Side-chain changes in a minibinder against a bacterial molybdenum cofactor carrier

The target was a bacterial molybdenum cofactor carrier protein. The site combined a helix bearing exposed leucines, neighboring strands with tyrosine and leucine side chains, and loops carrying acidic residues.

Target sequence: MTNLEKIVSGGQTGVDRAALDAAMARNFPVGGWCPEGRLAEDGIIPDRYPLQELSGAGYRQRTRQNVRDSDATLIIYYDTLSGGTEQTLALCLKEHKPYLLIDAEAIDTRKTVEKLLRFLGQGSIKVLNVAGPRGSAGDWAYSYTHTVIDKLLDRVING

Starting sequence of the 91-residue minibinder: MRKLSKSELLKKSSNKELVDILLDYAKRSGQTRAAAKLAKGKGSTNELRVVVAIIMAGSILFKIKKNPKESGVSEENIKRMEALVEELENL

The binder met this site with its third and fourth helices. Each step changed the current lead, meaning the best design so far, and was compared with it. All structures and outcomes here were predicted by a model, and none was checked by experiment.

The first step was K37S, in the binder's third helix, where Lys37 formed a salt bridge with the target's Glu86. It was predicted to be harmless, and the starting design remained the lead. Serine made no lasting contact, suggesting that the bridge contributed little in this design.

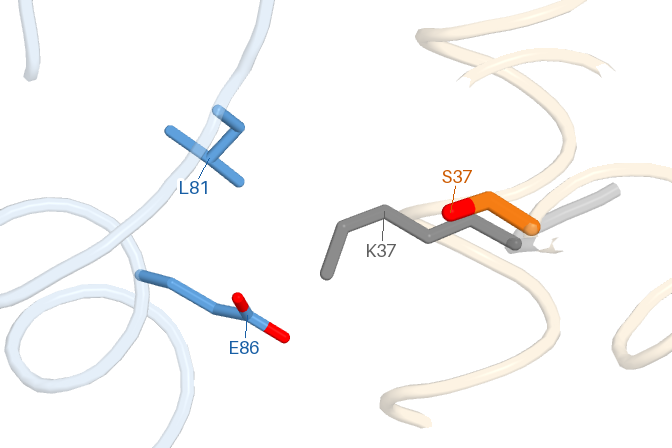
K37S beside target Leu81 and Glu86, with the old side chain gray, the new one orange and target residues blue. Here and below, any dashes link polar atoms that lie close in one sampled model; a bond that most other predictions lack is treated as absent in the text.

Next came L48V/S59Y, in the fourth helix. The binder's Leu48 rested against target Leu89, Ala90 and Leu93, while its Ser59 hydrogen-bonded to the backbone of target Asp79. The pair ranked far worse and was dropped. No reliable bound arrangement emerged, so the shorter valine, the bulkier tyrosine or both could have been responsible.

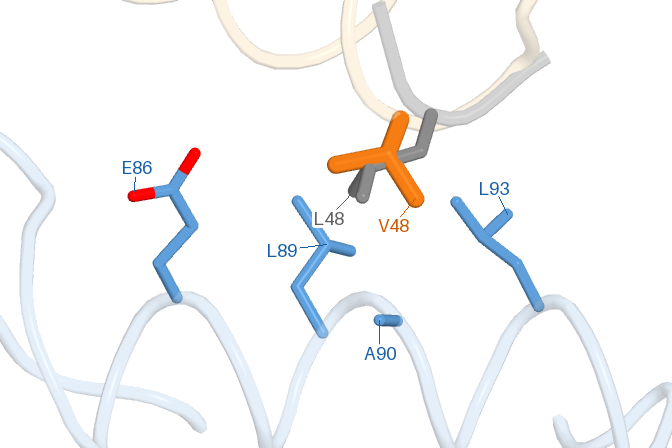
L48V with target Glu86, Leu89, Ala90 and Leu93.

L48W changed only the leucine facing that helical patch. It was predicted to weaken binding, and the binder could not be placed with confidence. Tryptophan is also hydrophobic, so its large, rigid ring was the likely problem.

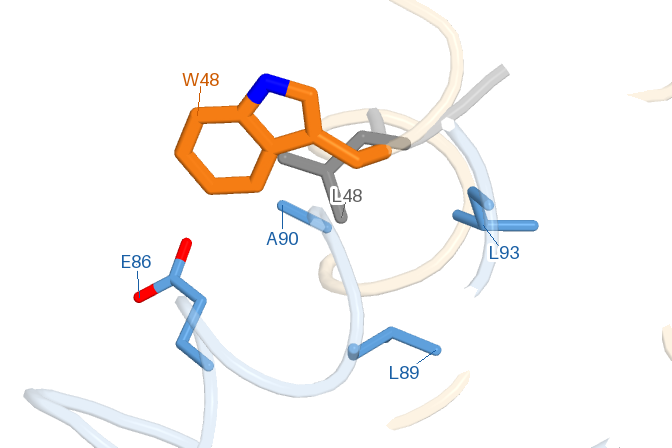
L48W with target Glu86, Leu89, Ala90 and Leu93.

E47P/V51A altered nearby binder residues: Glu47, which touched target Leu93, and Val51, which touched target Leu89. This step was predicted to be harmful. The pose was uncertain, but proline may have disturbed the binder's helix, and alanine may have left a gap.

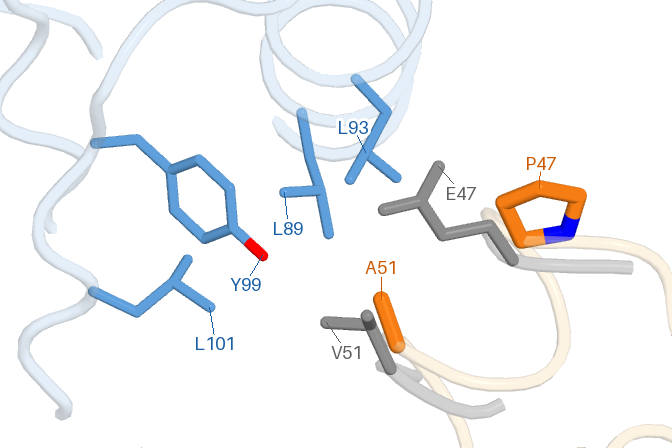
E47P/V51A with target Leu89, Leu93, Tyr99 and Leu101.

V51A was then made alone, shortening the side chain that met target Leu89. It ranked worse than the current lead, again without a dependable pose. The proline was therefore not needed for a loss, and valine's hydrophobic bulk probably helped seat the binder.

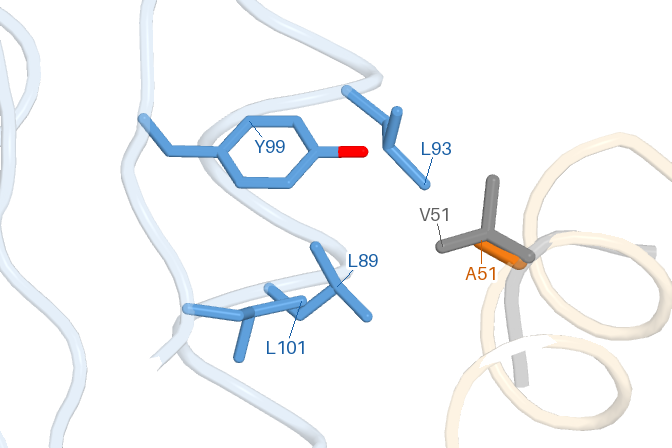
V51A with target Leu89, Leu93, Tyr99 and Leu101.

V52I added a carbon to the binder's Val52, which lay against target Glu86. The change was predicted to be tolerated but was not kept. Isoleucine held the same contact, although binder Ser59 lost its hydrogen bond to the target's Asp79 backbone. There seemed to be room for a slightly larger branched residue.

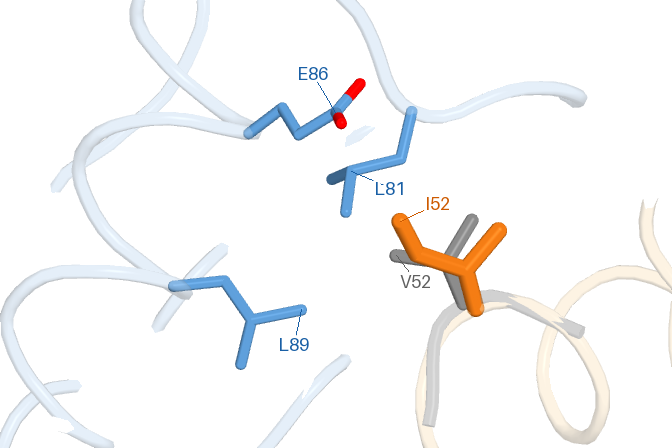
V52I with target Leu81, Glu86 and Leu89.

S59K put a positive charge where the binder's serine had bonded to that Asp79 backbone. The ranking stayed about level, and the lead was unchanged. Lysine kept the bond and formed salt bridges with target Asp79, Asp103 and Glu105. However, binder Lys37 and Val52 lost touch with target Glu86, as did binder Met56 with target Thr80, so gains and losses may have canceled.

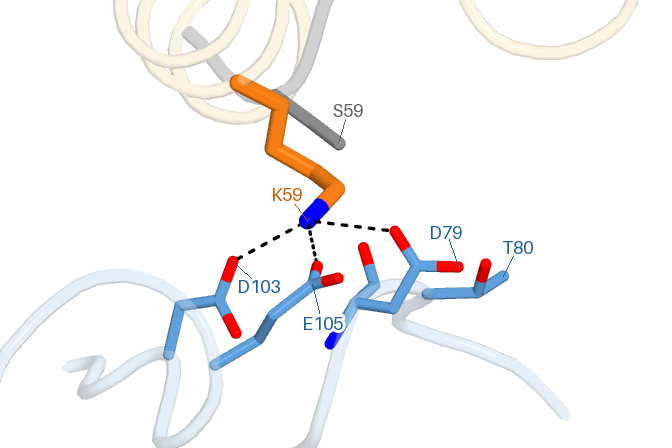
S59K with target Asp79, Thr80, Asp103 and Glu105.

E47Q/L48G neutralized the binder glutamate beside target Leu93 and removed the side chain covering target Leu89, Ala90 and Leu93. It was predicted to be very damaging, with no trustworthy pose. Glycine was the likelier culprit, since it offers little packing surface and destabilizes helices, but the changes were not separated.

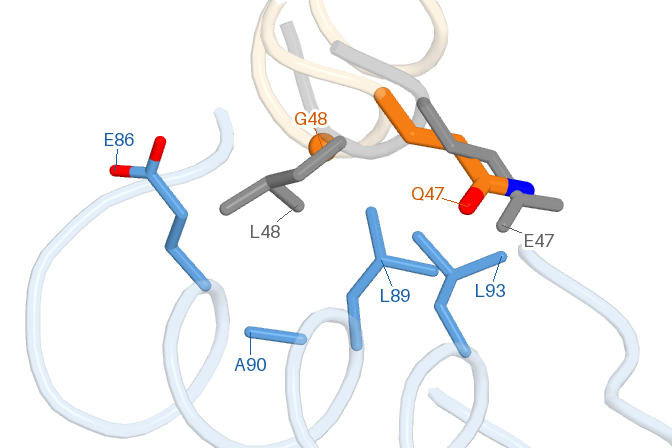
E47Q/L48G with target Glu86, Leu89, Ala90 and Leu93.

In the binder's third helix, R33T replaced an arginine that leaned on target Thr80 and hydrogen-bonded to target Ser82. It was predicted to be helpful, and the variant became the current lead. Threonine had no consistent target contact at this stage, so the contacts did not explain the gain. Perhaps the long, flexible arginine cost more to hold in place than it returned.

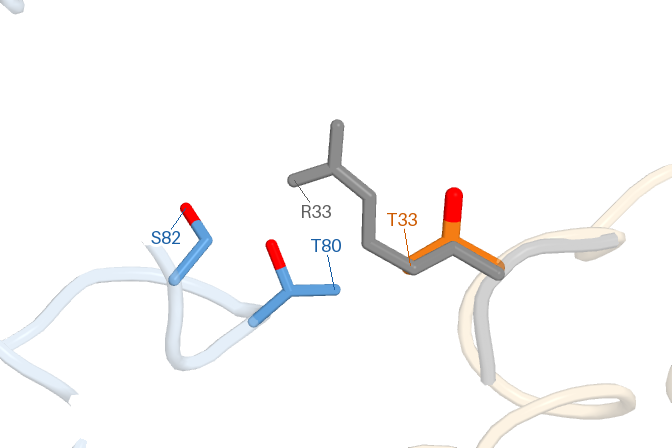
R33T with target Thr80 and Ser82.

With Thr33 carried forward, F62Y added a hydroxyl to the binder ring that lay on target Glu105 and Ala106. The predicted effect was neutral, and Phe62 stayed. Tyrosine preserved the packing and added a hydrogen bond to the Glu105 backbone, which may simply have replaced one made with water.

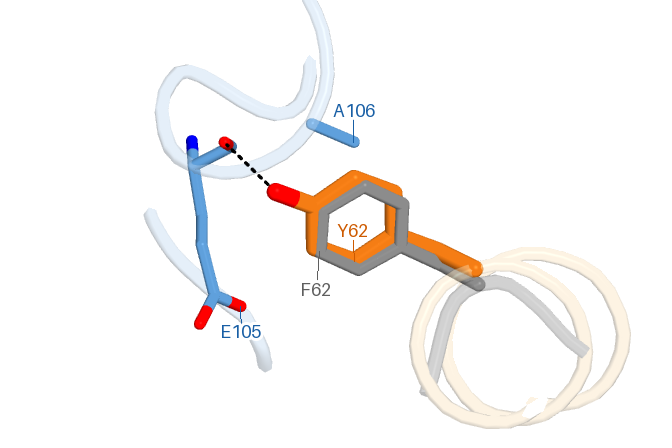
F62Y with target Glu105 and Ala106.

A34Q/I55A involved both of the binder's interface helices. Ala34 had no regular partner, while Ile55 sat against target Tyr77 and Leu101. The variant ranked far better and became the current lead. Gln34 hydrogen-bonded to target Asp79 and rested on Thr80, whereas Ala55 only grazed target Tyr77 and Leu81. Glutamine may have anchored the loop, and alanine may have let the helix settle closer, but neither could be credited alone.

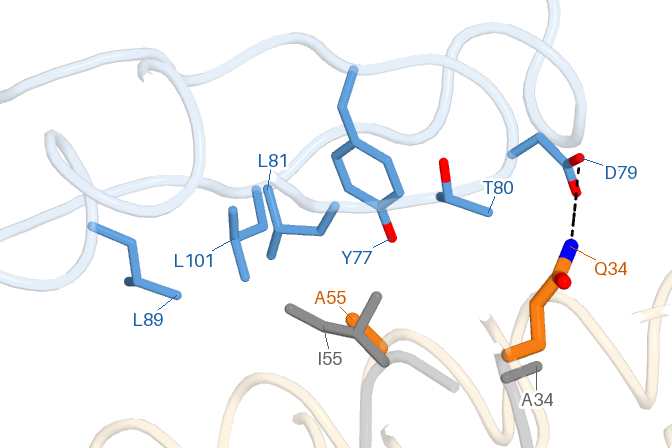
A34Q/I55A with target Tyr77, Asp79, Thr80, Leu81, Leu89 and Leu101.

In this lead, binder Lys63 formed salt bridges with target Asp79 and Glu105. Exchanging it for an uncharged ring, K63Y, was predicted to weaken binding greatly. No convincing pose remained, suggesting that the positive charge helped hold this part of the helix against the acidic loops.

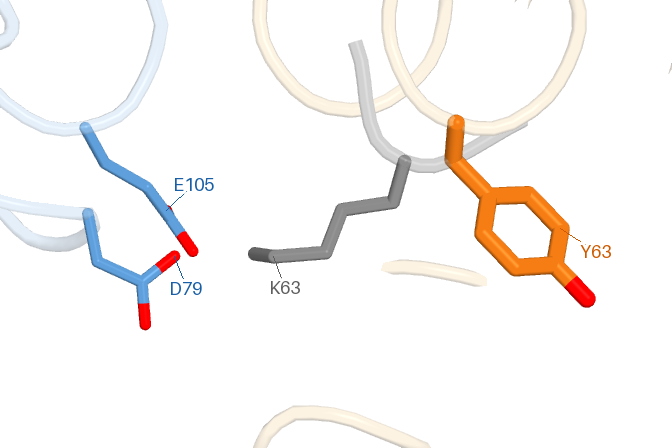
K63Y, with the variant laid onto the earlier design's pose, beside target Asp79 and Glu105.

K37Y/L48R replaced the binder lysine that now engaged both target Glu86 and the Leu81 backbone, along with the leucine on the target's helical patch. It was predicted to be highly damaging. Neither new residue held a contact, and the binder shifted. Its Thr33 and Gln34 left the target's Asp79 and Thr80 region, while its Ser59 found target Asp103 and its Lys63 bonded to the Asp79 backbone. A charged arginine probably suited the hydrophobic patch poorly, though the tyrosine may have contributed.

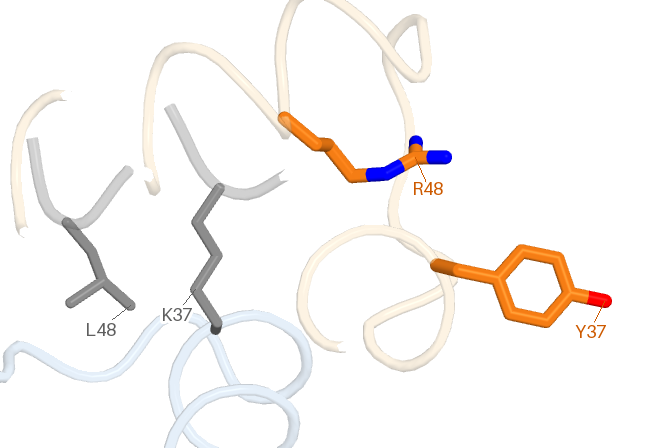
K37Y/L48R, with the old binder laid onto the new pose and no target residue close enough to draw.

M56K introduced a charge where binder Met56 nestled against target Thr80 and Leu81. It ranked far worse. Lysine found no stable partner, and binder Thr33 and Gln34 also lost their packing against Thr80. Although similar in length to methionine, lysine was probably too costly to strip of water here.

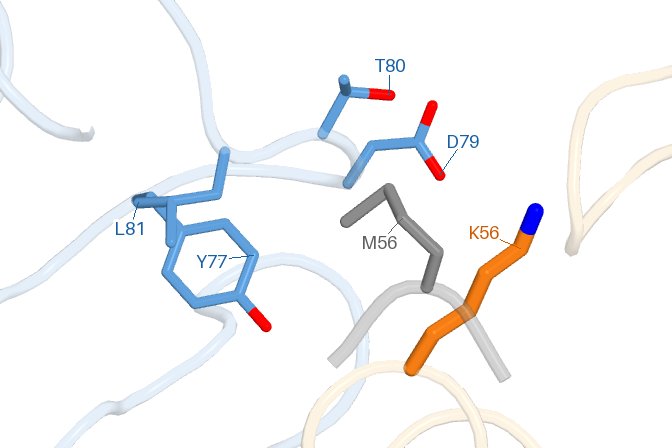
M56K with target Tyr77, Asp79, Thr80 and Leu81.

V52W enlarged the binder valine next to target Glu86 and was predicted to be very harmful. Tryptophan reached target Leu81 as well as Glu86, but binder Lys37 lost its bonds to both, and binder Ser59 lost its bond to the Asp79 backbone. Since isoleucine had been tolerated in the starting design, the ring likely exceeded the available space.

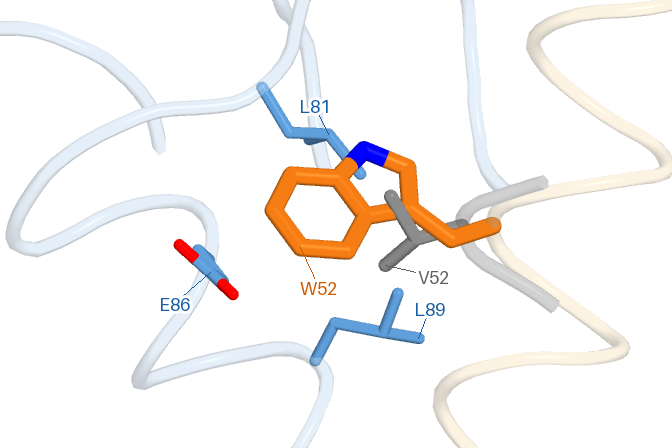
V52W with target Leu81, Glu86 and Leu89.

L48M/V51Y changed binder Leu48, still on target Leu89, Ala90 and Leu93, and binder Val51, which now touched target Leu89 and Tyr99. The pair ranked far worse than the current lead. Both new residues touched only Leu93, and the binder moved so that its Thr33 and Gln34 traded the target's Asp79 loop for Glu86. The altered shapes apparently no longer fitted the original position, though their separate effects were unknown.

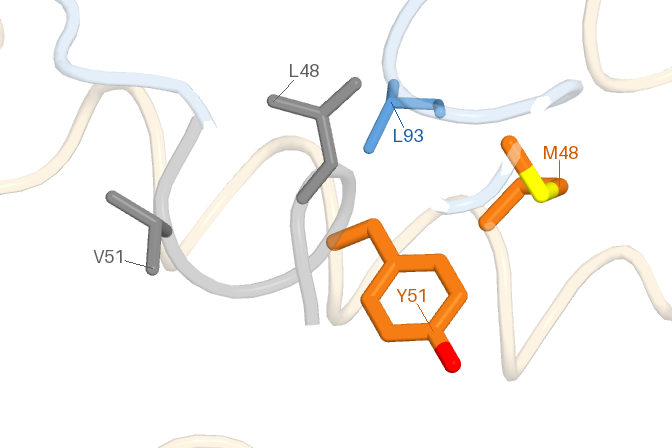
L48M/V51Y, with the old binder laid onto the new pose, beside target Leu93.

The best design overall was R33T/A34Q/I55A, which ranked far better than the start and had a confidently predicted interface.

Final sequence: MRKLSKSELLKKSSNKELVDILLDYAKRSGQTTQAAKLAKGKGSTNELRVVVAIAMAGSILFKIKKNPKESGVSEENIKRMEALVEELENL

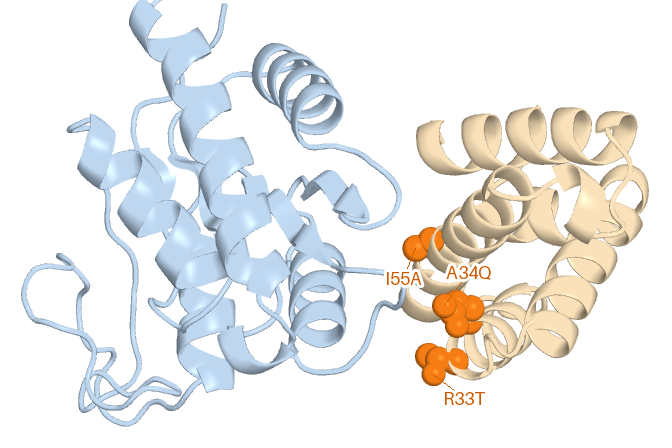
The final complex, with the target pale blue, the binder pale orange and the R33T/A34Q/I55A side chains as orange spheres.

The predictions favored a binder with closely fitted hydrophobic side chains at its center: Leu48 on the target's Leu89, Ala90 and Leu93, Val51 on target Leu89 and Tyr99, and Met56 on target Thr80 and Leu81. Binder position 52 suited a modest branched residue, and position 62 accepted phenylalanine or tyrosine. At the acidic loops, they favored a positive Lys63 between target Asp79 and Glu105, threonine over arginine at binder position 33, and a hydrogen-bonding Gln34 together with a small Ala55. Extra polar contacts from binder positions 59 and 62 brought no clear benefit.

On the binder, the predictions argued against shrinking Val51, placing tryptophan at 48 or 52, putting lysine at 56, or trading Lys63 for tyrosine. Every variant that replaced Leu48 ranked worse, although most also carried another change.